# Substitutions in a minibinder against a Campylobacter reductase

The target is NADPH-dependent 7-cyano-7-deazaguanine reductase from Campylobacter jejuni subsp. jejuni serotype O:23/36.

Target sequence: MRYGEKEIKEFDVENMEIWPNDAKNDYIIKITLPEFMCCCPRSGYPDFATIYLEYMPDKFVVELKAIKLYINTFMYRNVSHEASINEIYNTLKDKLKPKWIKVVGDFNPRGNVHTVIECRSDMVVPK

Starting binder: SEELTAEELDEAWQKFLRAMRRIMRRLMRVMAGDEDGEPTEEGYQRAEKLFERPQAQQAHMDFIDRIRQRGFQATEEDSDEYIREMRRIANQ

All structures and binding outcomes here are computed predictions, not measurements.

## T5F

Binder T5, in a loop, only grazes target Y3. Would replacing the starting design with the T5F variant improve predicted binding?

No, it is a sideways move. F5 finds no lasting partner, which may explain why the ring adds nothing. The starting design remains the current lead.

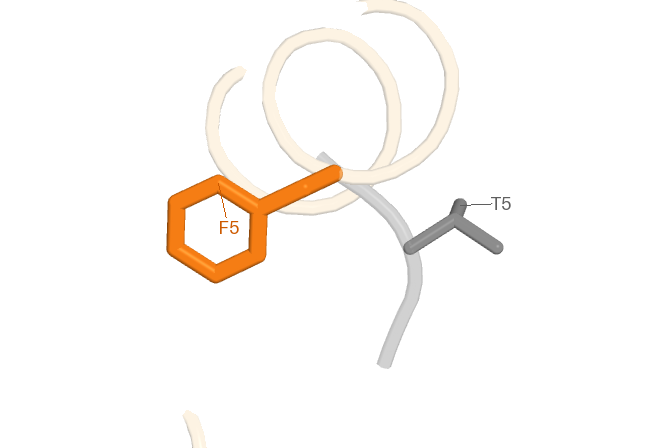
T5F, with the old binder laid onto the new pose and no target residue near enough to draw; close-ups show old side chains in gray, new ones in orange and target residues in blue. In every panel, a dashed line is a polar contact in that particular model; the text goes by what most predictions agree on, which may be fewer bonds.

## R18N

R18, on the binder's first helix, rests against target E35. Is the R18N variant predicted to be a stronger binder?

No, a weaker one, and it is set aside. N18 makes no steady contact, probably because asparagine lacks arginine's reach toward the acidic E35.

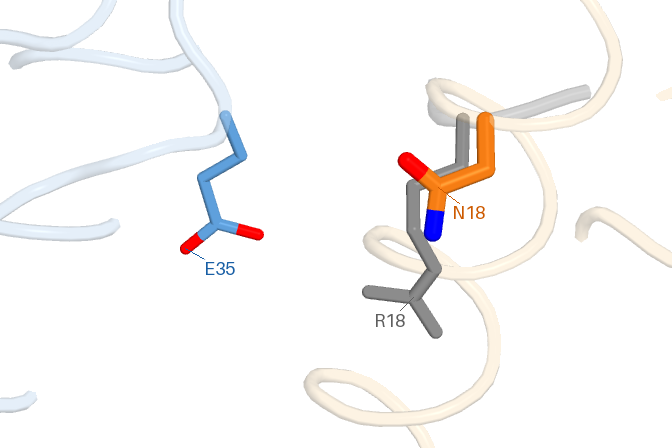
Binder R18N beside target E35.

## A47M

A47, on the binder's second helix, sits against target Y45. Assume A47M is introduced. Is binding predicted to drop?

Yes, so alanine stays. M47 still meets Y45, but binder M24 and E48 lose touch with that ring, suggesting that the longer side chain crowds its neighbors.

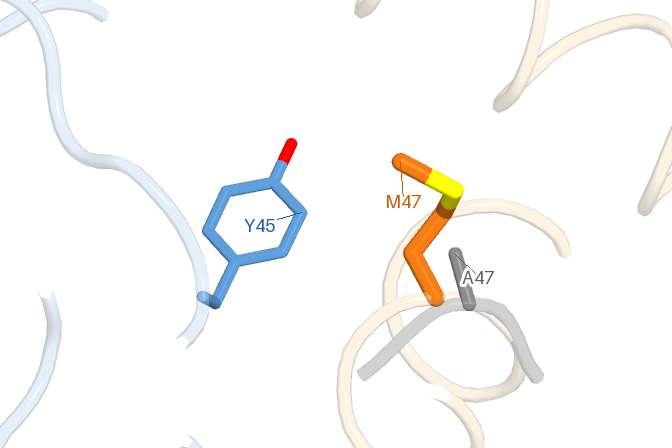
Binder A47M beside target Y45.

## M20A

M20, midway along the binder's first helix, leans on target F48. Is M20A expected to make the binder stickier?

No, far less sticky, and it is discarded. The variant cannot be placed reliably on the target, so its contacts are unknown. Alanine probably leaves a hydrophobic gap beside F48.

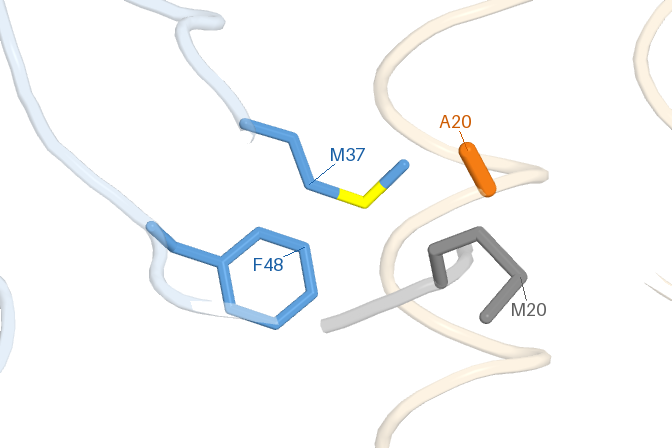
Binder M20A laid onto the earlier pose, with target M37 and F48.

## Q14W and M20F

On the first helix, binder Q14 touches target E35 and binder M20 touches target F48. With both made aromatic, is predicted binding worse than the current lead's?

Yes, far worse, and neither is kept. No trustworthy pose emerges. The rings may be too bulky, though either substitution could be responsible.

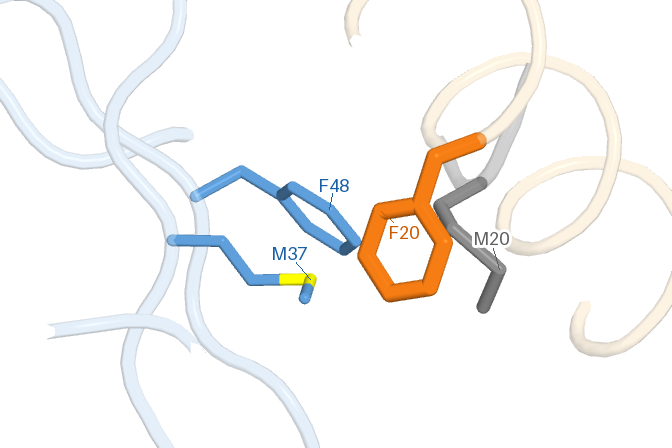
Binder M20F laid onto the earlier pose, with target M37 and F48.

## M24L

M24, on the binder's first helix, nestles among target Y45, P46 and F48. Say we build in M24L. Is the prediction a gain, a loss or no real change in binding?

A loss, with an uncertain pose, so methionine stays. Leucine is also hydrophobic, but its branched shape may fit this patch less well than a flexible, unbranched chain.

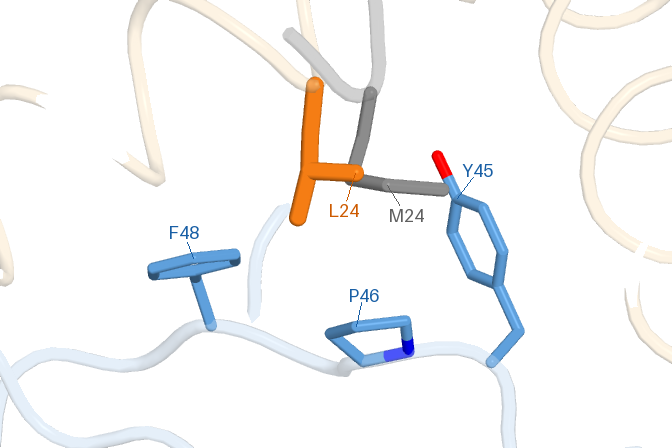
Binder M24L with target Y45, P46 and F48.

## E2G and M28E

Binder E2, in the opening loop, brushes target R2, while binder M28, on the first helix, just reaches target Y45. Would trading the current lead for the E2G and M28E variant improve predicted binding?

Yes, greatly, and this design becomes the current lead. G2 has no regular contact, but E28 lies against Y45 and hydrogen-bonds to it. Elsewhere, binder E7 gains a salt bridge to target K65, and binder Q14 a hydrogen bond to target N72. Pairing a carboxylate with the tyrosine hydroxyl is a plausible cause, although neither substitution is tested alone.

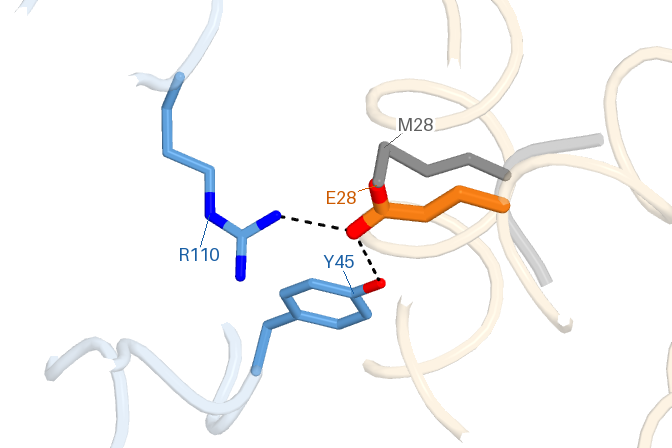
Binder M28E with target Y45 and R110.

## R68G

R68, on the binder's third helix, forms a salt bridge with target E5, touches target I8 and hydrogen-bonds to target Y76. Is the R68G variant modelled as a stronger binder?

No, it is predicted to bind about as well and is not adopted. G68 only skims E5. Binder D65 gains a salt bridge to target K9 while binder E7 loses its own to target K65, so gains and losses may cancel.

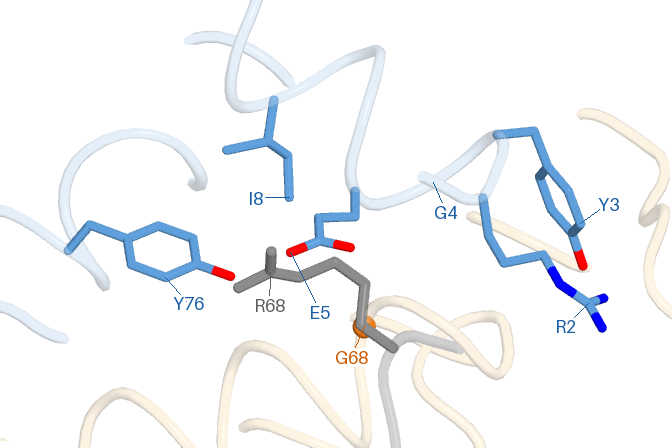
Binder R68G with nearby target residues, including E5, I8 and Y76.

## R21W and E28L

R21, on the binder's first helix, engages the target through a salt bridge to E35, packing against F48, and hydrogen bonds to N108 and the P34 backbone. Binder E28 hydrogen-bonds to target Y45. Suppose R21W and E28L are introduced. Is binding predicted to fall?

Yes, sharply, and both are rejected. No dependable pose is found. Lost polar bonds or tryptophan's bulk could explain this, but the two substitutions cannot be separated.

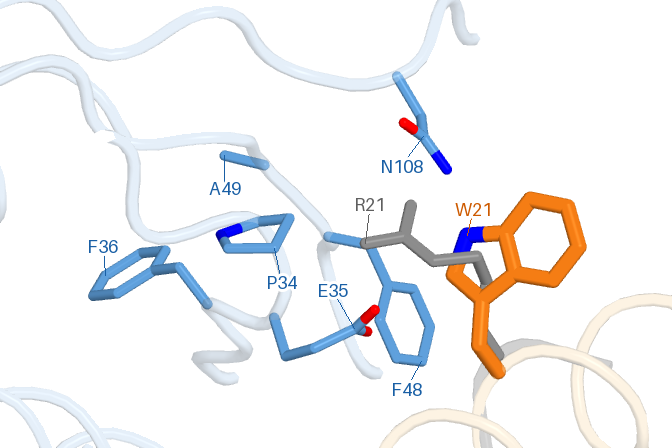
Binder R21W laid onto the earlier pose, with target residues including P34, E35, F48 and N108.

## E48L

E48, on the binder's second helix, pairs with target R42, hydrogen-bonds to target S43 and touches target Y45. Does E48L make the modelled binder stickier?

No, less sticky, so glutamate stays. L48 retains only the Y45 contact, suggesting that hydrophobic packing cannot replace the carboxylate's polar bonds.

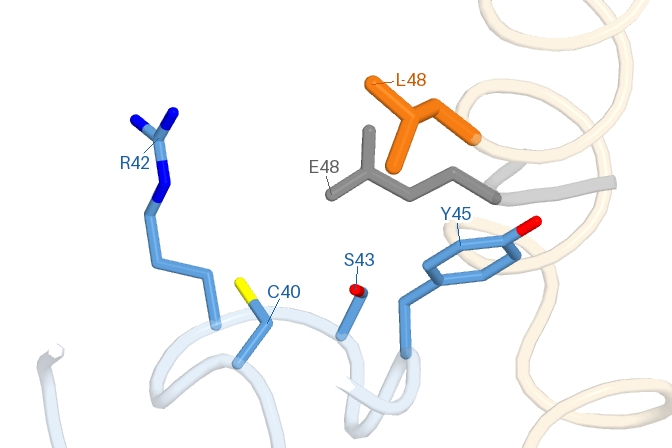
Binder E48L with target C40, R42, S43 and Y45.

## R18K and E48Y

Binder R18 lies against target E35, and binder E48 engages target R42, S43 and Y45. Is the R18K and E48Y variant predicted to bind worse than the current lead?

Yes, and it is dropped. K18 still touches E35, while Y48 covers target C40, S43 and Y45 without the salt bridge or hydrogen bond. Losing the acid is a likely cost, as with E48L, though R18K may contribute.

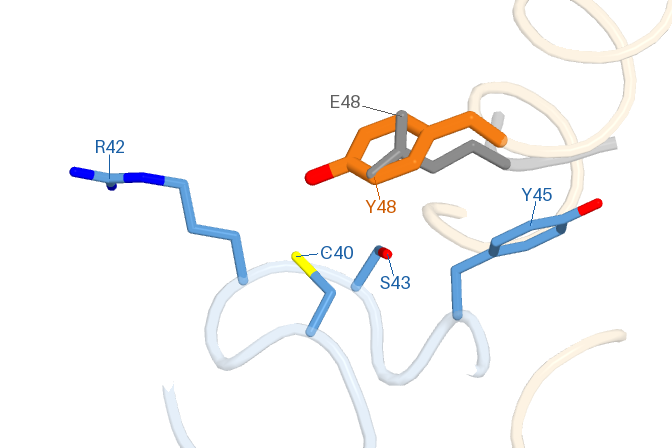
Binder E48Y with target C40, R42, S43 and Y45.

## D10Y and A47L

Binder D10, on the first helix, forms a salt bridge with target K68, and binder A47 meets target Y45. Say we make D10Y and A47L together. Does computed binding gain, lose or hold level?

It loses, and neither is kept. Y10 trades K68 for target I8, K65 and L69. L47 still touches Y45, but binder E28 loses its hydrogen bond there. Crowding at position 47 would echo A47M, although D10Y may share the blame.

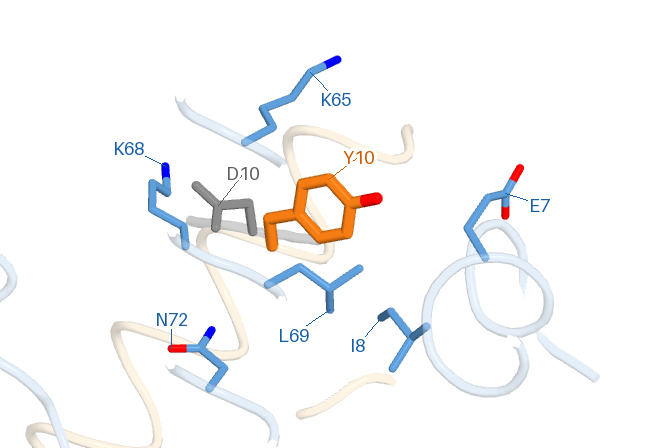
Binder D10Y with target residues including I8, K65, K68 and L69.

## M24W

Binder M24 fits against target Y45, P46 and F48. Would exchanging the current lead for the M24W variant improve predicted binding?

No, it is a large setback and is discarded. The pose is too uncertain to read contacts from. Tryptophan probably overfills a site where even leucine fares worse than methionine.

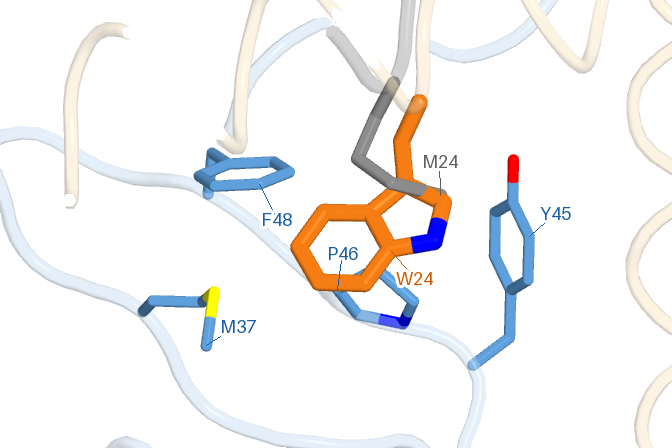
Binder M24W with target M37, Y45, P46 and F48.

## W13V

W13, on the binder's first helix, spreads across target I8, L69, N72 and M75. Is the W13V variant expected to bind more strongly?

Yes, and it becomes the current lead. V13 touches only N72, but binder H60 regains target P46, and binder D65 forms a salt bridge with target K9. The smaller side chain may let the third helix settle more favorably, since the contacts at position 13 alone do not explain the gain.

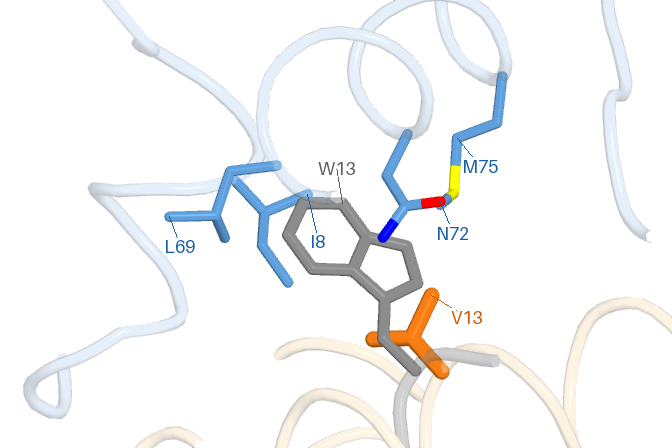
Binder W13V with target I8, L69, N72 and M75.

## A6D and R21T

On the first helix, binder A6 touches target K65, and binder R21 engages target E35, F48 and N108. Assume A6D and R21T go in together. Is binding predicted to drop?

No, it is predicted to stay level, and the current lead stands. T21 scarcely reaches F48 and N108, but D6 adds a salt bridge to K65, and binder R18 takes over the bridge to E35. These pairings may offset the loss of R21.

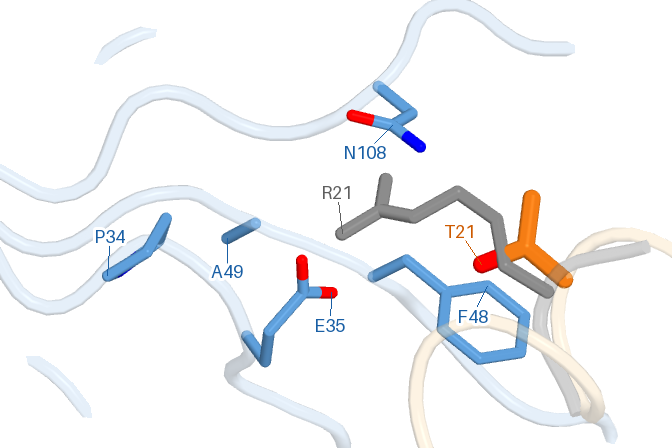
Binder R21T with target residues including E35, F48 and N108.

## D10W

Binder D10 pairs its charge with target K68. Is D10W predicted to make the binder stickier?

No, about equally sticky, so aspartate stays. W10 lies against target L33, K68 and N72, while binder E7 picks up the salt bridge to K68. The new packing and the neighboring acid seem to compensate.

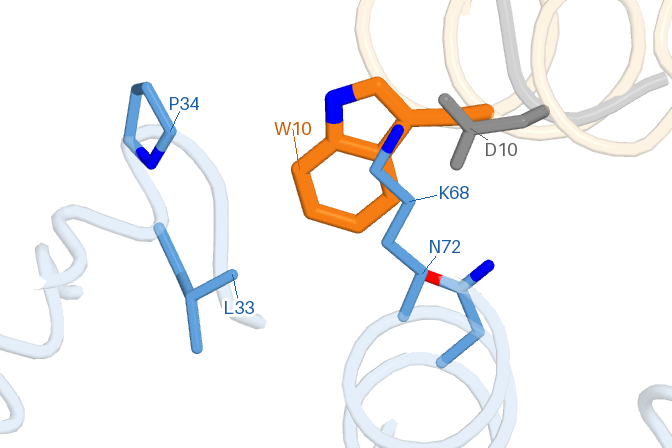
Binder D10W with target L33, P34, K68 and N72.

## M20F and F72I

Binder M20 touches target M37 and F48, and binder F72, in a loop after the third helix, rests on target I8 and M75. Do M20F and F72I make predicted binding worse than the current lead's?

Yes, much worse, and both are rejected. F20 keeps M37 but exchanges F48 for target P46, while I72 has no lasting contact. Both hydrophobic patches are disturbed, so either substitution could account for the loss.

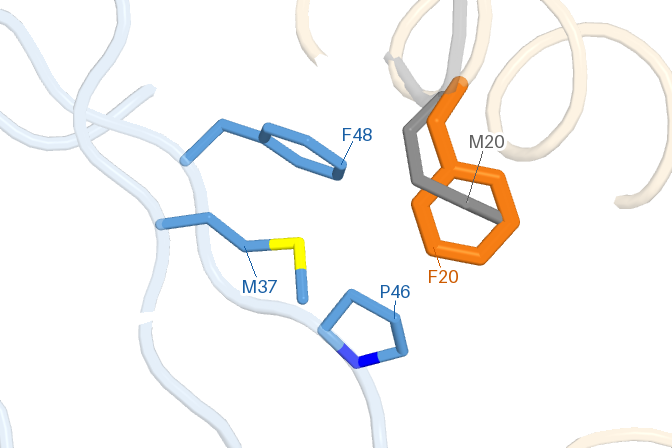
Binder M20F with target M37, P46 and F48.

## E3A and E48D

Binder E3, in the opening loop, grazes target R2. Binder E48 now forms salt bridges with target R42 and R110 and contacts target S43 and Y45. Say we introduce E3A and E48D. Is a gain, a loss or no real change in binding expected?

No real change, and neither is carried forward. A3 has no steady partner. D48 preserves the R42 bridge and S43 hydrogen bond, suggesting that the acid matters more than its length.

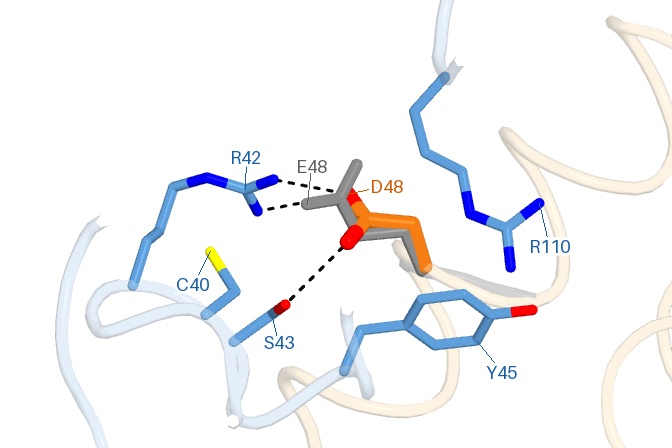
Binder E48D with target residues including R42, S43, Y45 and R110.

## R68G alongside V13

In the current lead, binder R68 touches target E5 and hydrogen-bonds to target Y76, but also sits against the positively charged target K9. Would switching to the R68G variant improve predicted binding?

Yes, and it becomes the current lead. G68 only brushes E5, binder L4 gains a backbone hydrogen bond with target Y3, and binder F51 reaches target G44. Relief of repulsion from K9 is a plausible reason. R68 lacks that close approach in the earlier lead carrying W13 and E28, where the same substitution is neutral.

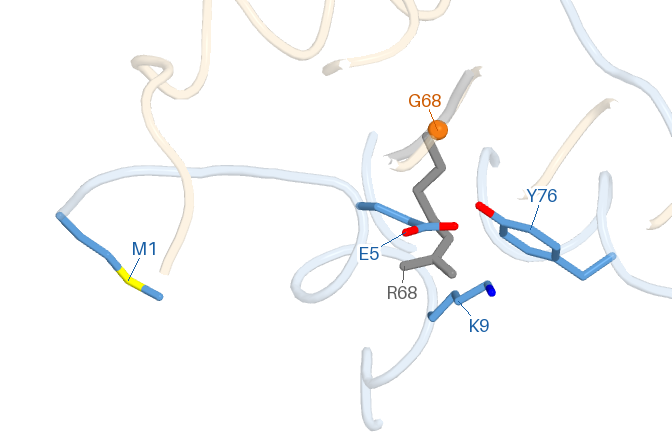
Binder R68G with target M1, E5, K9 and Y76.

## E2G, W13V, M28E and R68G together

The best design overall carries these four substitutions. It has a confidently modelled interface and is predicted to bind far better than the starting design.

Final binder: SGELTAEELDEAVQKFLRAMRRIMRRLERVMAGDEDGEPTEEGYQRAEKLFERPQAQQAHMDFIDRIGQRGFQATEEDSDEYIREMRRIANQ

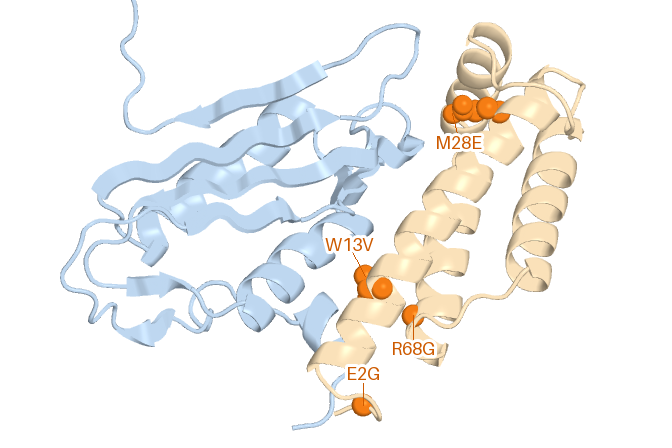
The whole final complex, with the target in pale blue, the binder in pale orange and side chains that differ from the start as orange spheres.

## What does this target want from a binder?

The predictions favor a closely fitted hydrophobic center, with flexible methionines at binder positions 20 and 24 against target M37, Y45, P46 and F48, and a small alanine at 47 beside target Y45. Binder L17, Y44 and F51 also line this region but are never varied. Binder F72 covers target I8 and M75 and seems worth keeping, though it is not tested alone.

Around that center, the predictions favor polar partners: an acid at binder position 48 for target R42 and S43, and glutamate at 28, introduced together with G2, for target Y45. Binder arginines 18 and 21 suit target E35, although R21T is tolerated alongside A6D. Position 10 accepts aspartate or tryptophan.

Smaller side chains are favored at binder position 13, as valine, and then at 68, as glycine. The predictions argue against reshaping the central methionines, enlarging position 47, removing the acid at 48, shortening R18 to asparagine, or holding a positive charge close to target K9.